Reshaping a minibinder against a Deinococcus acetyltransferase

The starting design was a 65-residue minibinder that lay with its strands and a helix against one side of a Deinococcus acetyltransferase. All structures and binding outcomes here were computed, and none was measured.

Target sequence: MMLYRTFGEADHAALQALDLRVQRHTDPSFDSLPEREREGRLHTSLPALKFYERSEHSFVAQDPQGTLQGFVFAQPVWQGDRPVVLMRTLTLSPDAPAGTAAGLMHAVVKSAYDTAVYELHYPLTPALLDAAQQEGANVIGQYAVQHLGSRNGTAPGQQLRLGGA

Starting binder: MAEVVVDYENIEDVVATVDNDFRGRRRRYRVLLERSWLRNMAPGTYPVVVEADDGDFVALRLRIR

Computed backbone of the complex, before any changes:
Amino acid sequence: MMLYRTFGEADHAALQALDLRVQRHTDPSFDSLPEREREGRLHTSLPALKFYERSEHSFVAQDPQGTLQGFVFAQPVWQGDRPVVLMRTLTLSPDAPAGTAAGLMHAVVKSAYDTAVYELHYPLTPALLDAAQQEGANVIGQYAVQHLGSRNGTAPGQQLRLGGA
Amino acid sequence: MAEVVVDYENIEDVVATVDNDFRGRRRRYRVLLERSWLRNMAPGTYPVVVEADDGDFVALRLRIR
């Protein structure tokens, strides 16, 4: 059984270690990337952690042994005349029990409801597919990254081409 | 929102009674916060969420001092 909770300074090292382990698990060549690109792949820089610990809608999943098995970084953003909650990042330990992504999403749902926000928006990543399907989520577009500097082609995903996939 | 206060130097299991609203379903819960969770948390105030037996998610505020 998981406890979903906010996090603080005492959790920073564990979150950074989890984030790094997940990146290494996902991409065996991660450690070969330039430092700037490794930093861009990680979600748990100190500025990011400080932002999301105050964002109201972000949680960690803690198991009965005290191990963090995942985290979700979420924040309100404006759409039209009222906010929605954007789940910007959801990350799971490779060892996370089944249902941990759904649990993190549902913690955000509860938090959003408690602030009178009734829409949840997120990039539809593999970790969220089953939970999104169970919730009947609508797919309204694709989530892209556009680099504004000299970043190379190590960004995730596929470059956009008109007329092709 | 229900608040539960725990002394950092004397961590034990805590039971809280919480009135909760999840997706329009309003119910009262008795929530067990296990010592095993609490002993691994630094002092502070934490919004926490747990899954209840009926599948609803229940929120409360935990203060470890």
């Amino acid at each position: 059984m998981m406890l979903y909770r906010t996090f603080g300074e005492a959790d920073h090292a564990a979150l950074q270690a989890l984030d790094l382990r997940v990146q290494r698990h996902t991409d065996p060549s991660f450690d070969s990337l330039p430092e700037r690109e490794r930093e861009g792949r990680l979600h748990t820089s100190l500025p990011a952690l400080k932002f999301y610990e105050r964002s109201e809608h972000s949680f960690v999943a803690q198991d009965p042994q005290g191990t963090l098995q995942g985290f979700v970084f979420a924040q309100p953003v404006w759409q039209g005349d009222r906010p929605v909650v954007l789940m910007r990042t959801l990350t799971l330990s490779p060892d996370a029990p089944a249902g941990t992504a759904a649990g993190l999403m549902h913690a955000v749902v509860k938090s959003a409801y408690d602030t009178a926000v009734y829409e949840l928006h997120y990039p539809l990543t593999p970790a969220l597919l089953d939970a999104a399907q169970q919730e009947g989520a609508n797919v309204i577009g694709q989530y892209a990254v556009q680099h504004l500097g000299s970043r190379n082609g190590t960004a995730p995903g596929q470059q956009l081409r008109l007329g092709g996939a | 929102m229900a608040e539960v206060v725990v002394d950092y130097e004397n961590i034990e299991d805590v039971v809280a009674t919480v009135d909760n609203d999840f997706r329009g379903r309003r119910r009262r819960y008795r929530v067990l916060l296990e010592r095993s969770w609490l002993r691994n948390m630094a002092p502070g105030t934490y919004p926490v969420v747990v899954e209840a037996d009926d599948g609803d998610f229940v929120a409360l505020r935990l203060r470890i001092r």

The binder's strand 4 paired with the target's N-terminal strand, through backbone hydrogen bonds from P47 and V49 to target T6 and Y4. Strands 2 and 5 met the target helix carrying K110, while W37 on helix 1 covered the target's first residues. Each variant was made from the best design so far, called the reference.

The first variant was D21E + R35G. On strand 2, D21 had a backbone hydrogen bond to target K110, and R35 on helix 1 had no steady contact. Predicted target engagement improved, and this became the reference. E21 kept the K110 bond and also hydrogen-bonded to and rested against target Y113, while a salt bridge from binder R23 to target E135 disappeared. Glutamate's extra reach may have helped, but its effect was not separated from that of G35.

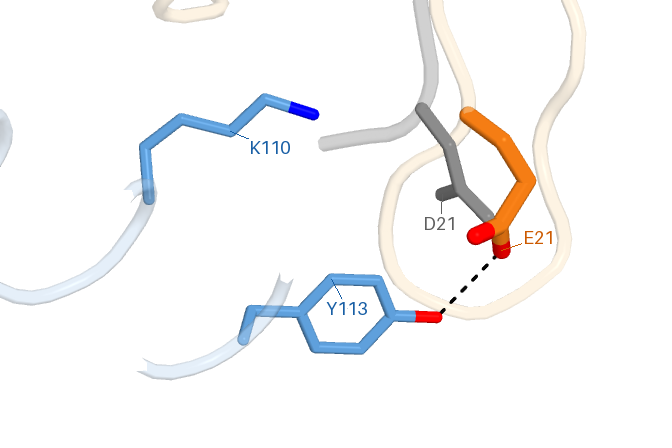
D21E near target K110 and Y113, with the old side chain gray, the new one orange and the target's residues blue. In every panel, a dashed line is a polar contact in that particular model; the text goes by what most predictions agree on, which may be fewer bonds.

In V49L + F57I, the valine had been nestled against target F59 and A107, and the phenylalanine on strand 5 against target Y4, G103 and H106. The pair was predicted to fall far behind the reference. The model could not place the binder with confidence, so there were no contacts to show which replacement was responsible.

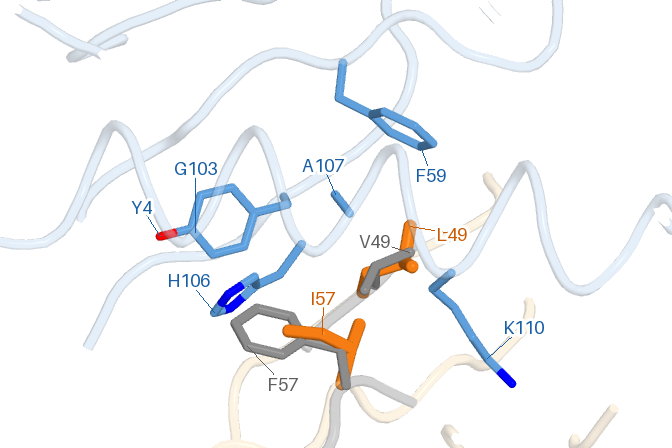
V49L and F57I with target Y4, F59, G103, H106, A107 and K110.

N40V + A59L changed a helix 1 residue lying against target G66 and a strand 5 residue lying against target K110. This variant was a much weaker binder in the model. V40 only grazed the target, and L59 extended to target D114, while binder N20 and E21 lost their hydrogen bonds to K110. The leucine may have crowded the lysine, though V40 could also have mattered.

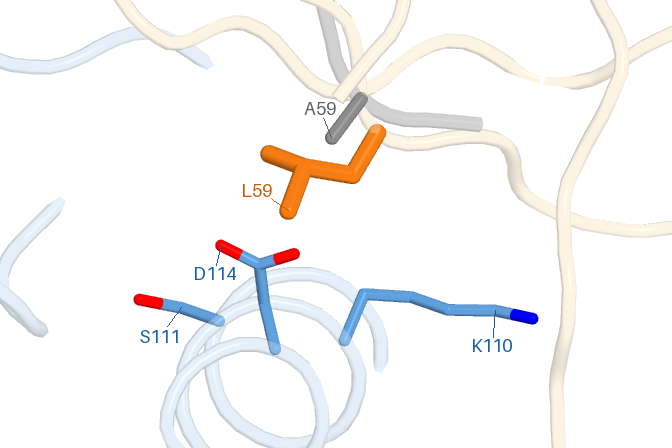
A59L beside target K110, S111 and D114.

Next came M1S + F22A. The binder's M1 had brushed target D114, and F22 on strand 2 had leaned on target V109 and Y113. Computed engagement dropped sharply. Neither new residue held a steady contact, and binder E21 and R23 lost their grip on Y113. Removing the ring that supported this patch seems the likelier cause.

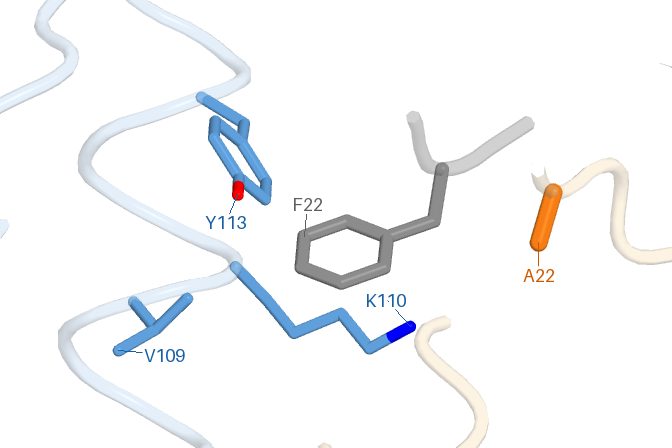
F22A with target V109, K110 and Y113.

M41->L altered a loop residue that rested on target R5. It was expected to come out far behind the reference. Leucine still touched R5, but binder Y46 no longer did. A flexible, unbranched methionine may have let both residues fit against the arginine's long side chain.

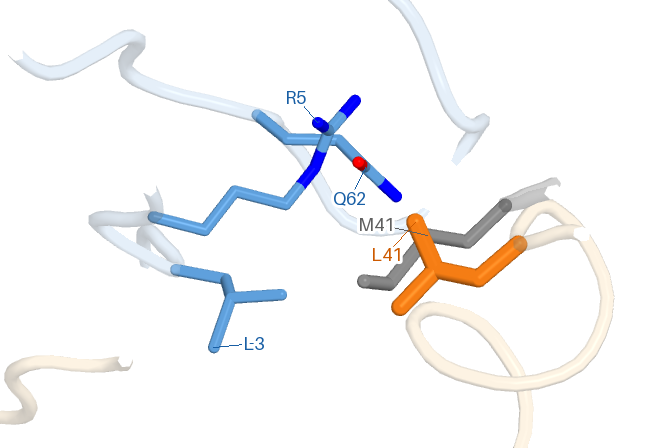
M41L among target L3, R5 and Q62.

Y46->T changed that other partner of target R5, on strand 4. The variant was predicted to bind much more weakly. Threonine stayed in contact with R5, but it probably could not replace the broad aromatic face that tyrosine offers an arginine.

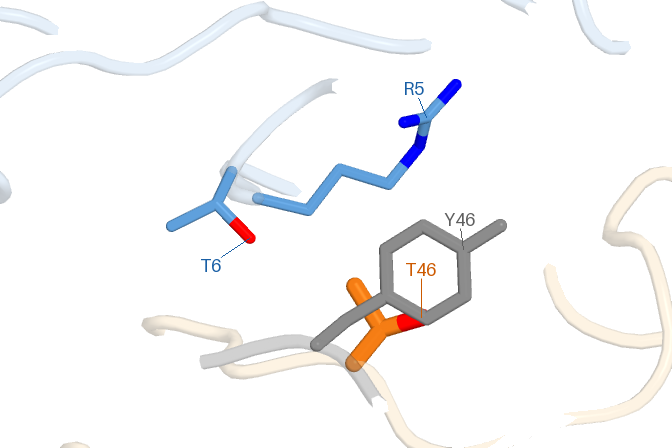
Y46T next to target R5 and T6.

E51A + A59G trimmed a strand 4 glutamate that skimmed target M1 and the alanine against target K110. Modelled engagement was greatly reduced. A51 had no steady contact, G59 hardly reached K110, and binder W37 and F57 slipped off target M2 and Y4, respectively. Glycine may have loosened strand 5, although the two replacements were not tried separately.

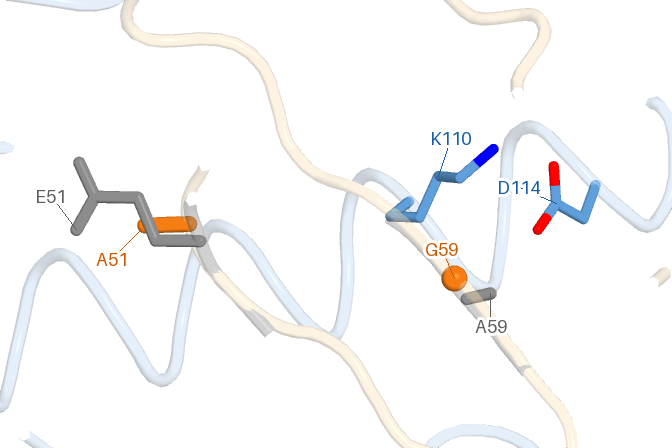
A59G and E51A, shown with target K110 and D114.

P47->K replaced the strand 4 proline that lay against target T6 and bonded to its backbone. The prediction put it ahead, and it became the reference. K47 kept that bond and added another to T6 through its own backbone. It also formed a salt bridge and a hydrogen bond with target E56, lay along target F59 and hydrogen-bonded to target S111. Lysine probably suited the site because it supplies the backbone NH that proline lacks, plus a long hydrocarbon stem with a positive tip.

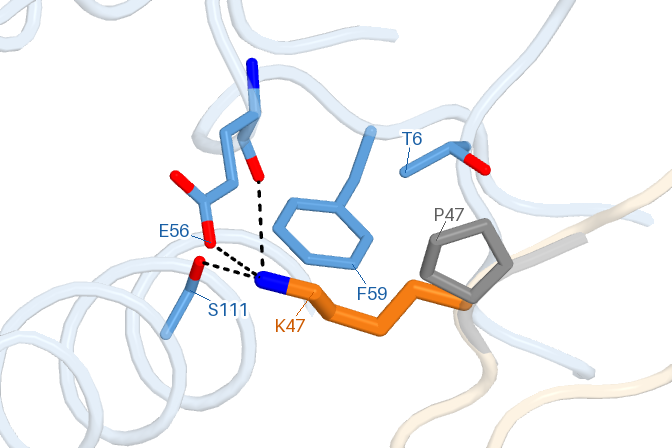
P47K with target T6, E56, F59 and S111.

F57->Q was built on this reference, in which the ring touched target H106 and K110. Its predicted binding was about the same, so it was not kept. Glutamine reached both residues, suggesting that an aromatic ring was not essential here.

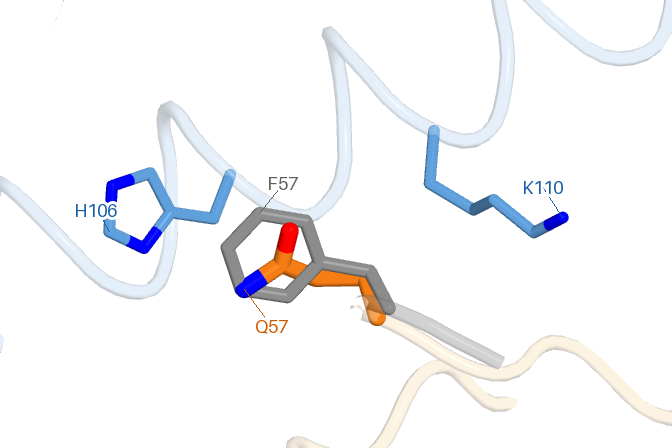
F57Q beside target H106 and K110.

Y46M + V58W changed the tyrosine on target R5 and a strand 5 valine at the fringe of target K110. Predicted engagement fell steeply. M46 still met R5, W58 made little more of K110, and binder W37 lost its backbone hydrogen bond to target Q62. Losing the tyrosine ring again was a plausible cause, though the bulky tryptophan may have contributed.

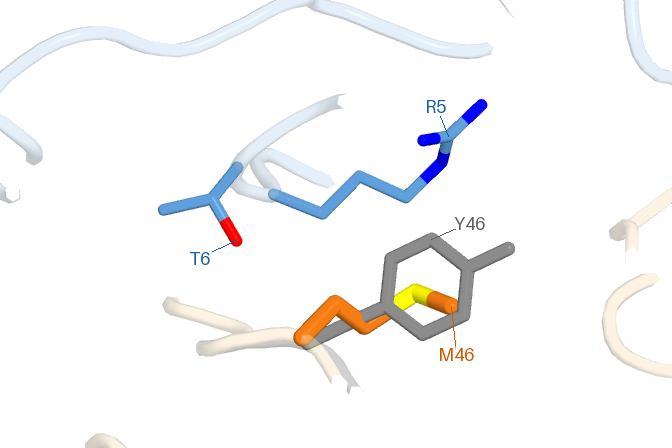
Y46M near target R5 and T6.

In A42G + V49L, the loop alanine had only grazed target A10, while the valine paired with target Y4 and touched F59, A107 and K110. The variant was expected to finish level with the reference, which stayed in place. G42 had no steady contact, and L49 preserved all the valine's contacts. Leucine could apparently fit here, hinting that the earlier loss with V49L + F57I involved the isoleucine, the combination or the older reference.

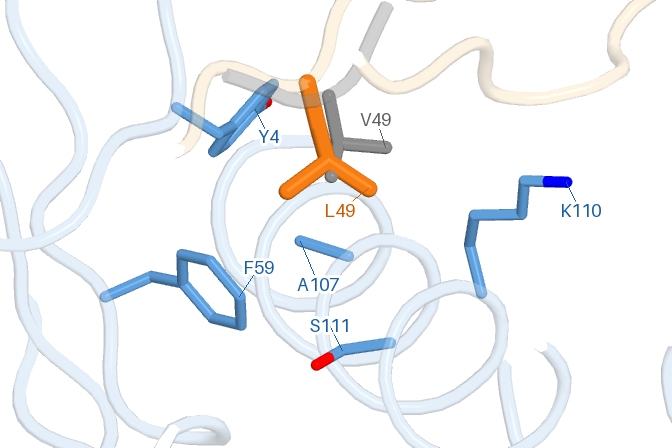
V49L surrounded by target Y4, F59, A107, K110 and S111.

E21M + V58Y replaced the glutamate bonded to target K110 and Y113, along with the valine at the edge of K110. The model made this the weaker binder. M21 lost both hydrogen bonds and only brushed those residues, while Y58 remained as peripheral as the valine. The lost bonds might explain the decline, but so might the extra bulk at 58.

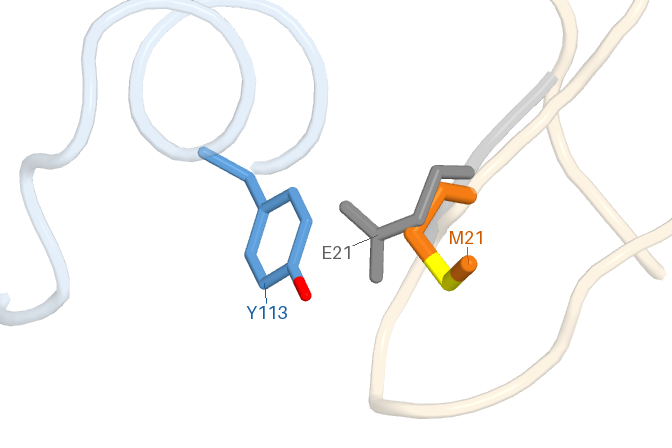
E21M next to target Y113.

G24A + L33M involved two light contacts, from a loop glycine to target Y113 and from a strand 3 leucine to target L3. Computed engagement was reduced. A24 still skimmed Y113 and M33 had no steady contact, but binder E21 and R23 both let go of Y113. The loop may have needed a backbone shape that glycine adopts more easily, though the replacement at 33 could also have played a part.

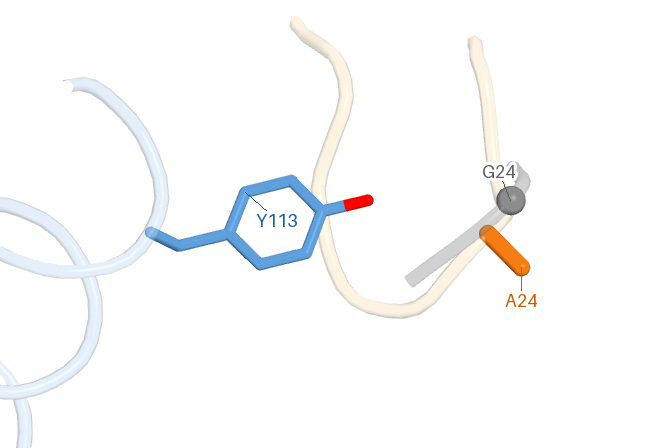
G24A near target Y113.

Y46D + F57I removed the rings lying against target R5 and against target H106 and K110. It was predicted to trail the reference. D46 left R5 and hydrogen-bonded to target T6, while I57 kept the phenylalanine's contacts and binder V49 lost touch with K110. Even a negative charge did not seem to substitute for tyrosine at the arginine, although the isoleucine's share was unknown.

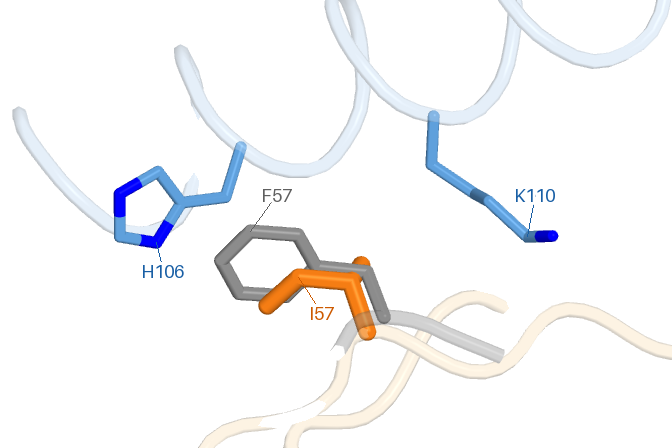
F57I with target H106 and K110.

T45->A shortened a strand 4 residue with only a glancing contact to target T6. Predicted binding was neither stronger nor weaker, and the reference was retained. Alanine made the same faint contact, so the threonine side chain probably contributed little.

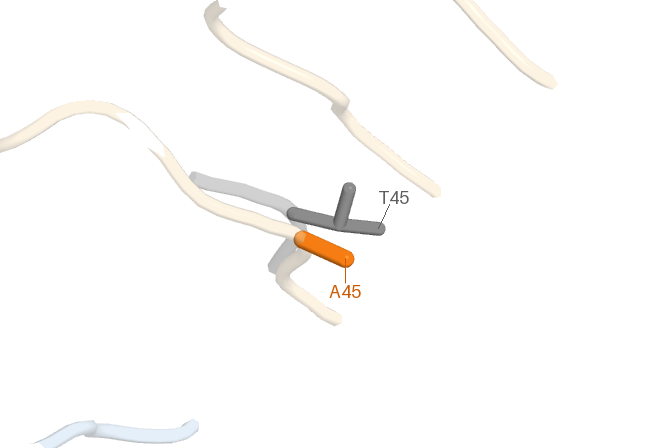
T45A, with no target residue close enough to be drawn.

In L33P + V48I, both old residues met target L3, the leucine faintly and the strand 4 valine more fully. Modelled engagement was far lower. P33 had no steady contact and I48 reached both L3 and R5, but binder N20 and E21 lost their hydrogen bonds to the target helix. Proline may have distorted strand 3 and shifted its neighbors, though I48 was never examined alone.

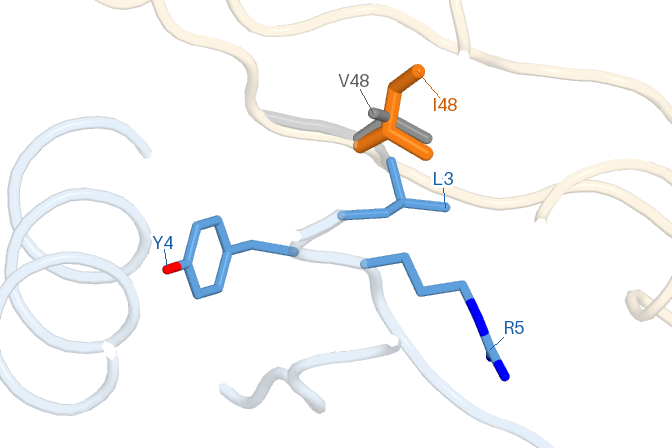
V48I alongside target L3, Y4 and R5.

I11L + D56E changed a binder loop residue and a strand 5 residue, neither in steady contact with the target. The variant came out ahead in the prediction and became the reference. The new residues made no steady contact either. Binder F57 regained target Y4 and G103, while a few contacts elsewhere disappeared, and these shifts did not clearly explain the gain.

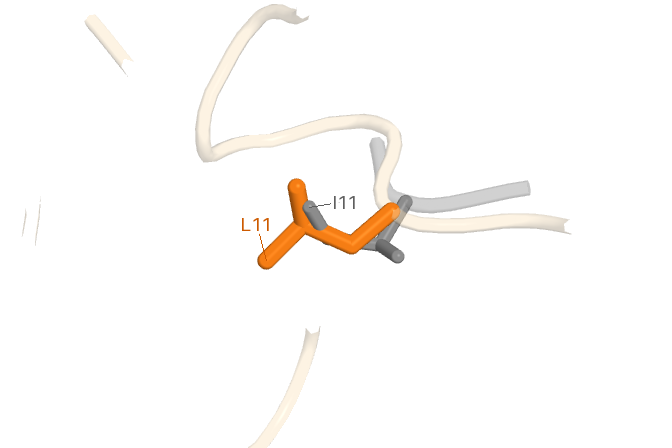
I11L, which has no target residue near enough to show.

R23T + F57E replaced the loop arginine whose backbone bonded to target Y113 and the ring now resting on target Y4, G103 and H106. It was predicted to be a much weaker binder. T23 had no steady contact, E57 touched only H106, and binder E21 lost its hold on K110 and Y113. A charge may have suited this largely nonpolar patch poorly, or the threonine may have disturbed the loop.

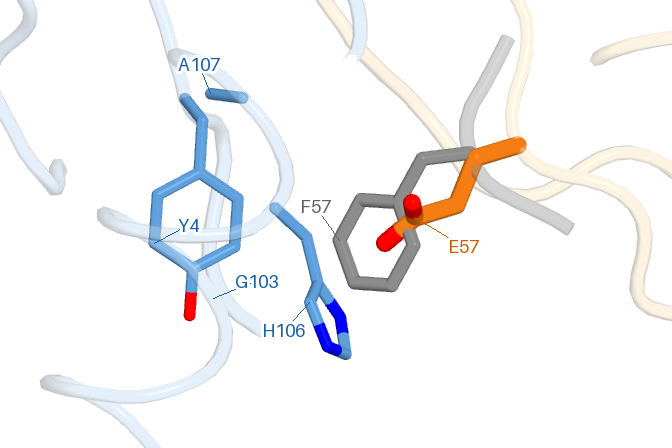
F57E with target Y4, G103, H106 and A107.

E21->S shortened the residue bonded to target K110 and Y113. Predicted engagement was comparable to the reference, so the glutamate stayed. Serine kept the backbone bond to K110 but gave up Y113. In this background the glutamate's extra contacts seemed dispensable, which cautions against crediting them for the first variant's gain.

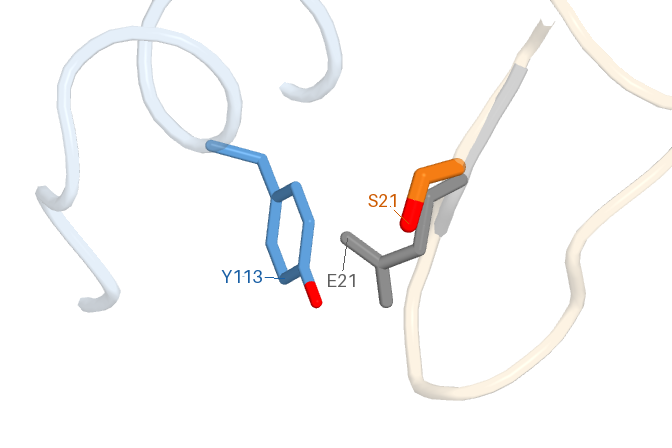
E21S beside target Y113.

The best design overall carried I11L + D21E + R35G + P47K + D56E. It was predicted to bind far better than the starting design, with a confidently modelled interface.

Final binder: MAEVVVDYENLEDVVATVDNEFRGRRRRYRVLLEGSWLRNMAPGTYKVVVEADDGEFVALRLRIR

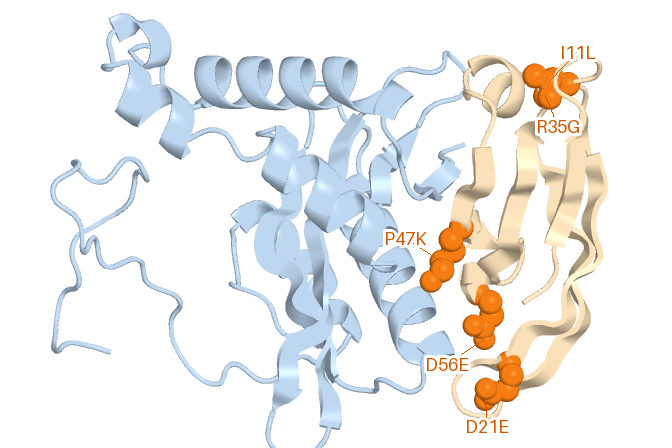
The whole final complex, with the target pale blue, the binder pale orange and the side chains that differ from the start as orange spheres.

Against this target, the predictions favored a binder strand paired with target Y4 and T6. Lysine at binder position 47 was the one gain traced to a single replacement, adding a backbone bond and a salt bridge to target E56. Position 49 accepted valine or, in one background, leucine against target F59 and A107. Target R5 was best served by methionine at 41 and tyrosine at 46, and a single replacement of either carried a large predicted cost. W37 covered the target's N-terminus, though it was never varied.

Along the target helix, the predictions favored keeping the hydrogen bonds from binder N20 and the backbone of 21 to K110, with glutamate or serine at 21 and phenylalanine or glutamine at 57. The best design also retained F22 against target V109 and Y113, R23 and G24 in the adjoining loop, and a small alanine at 59 against K110. Evidence for those came from paired replacements, as did the warnings against a proline in strand 3, a large aromatic at 58 and a negative charge at 46 or 57.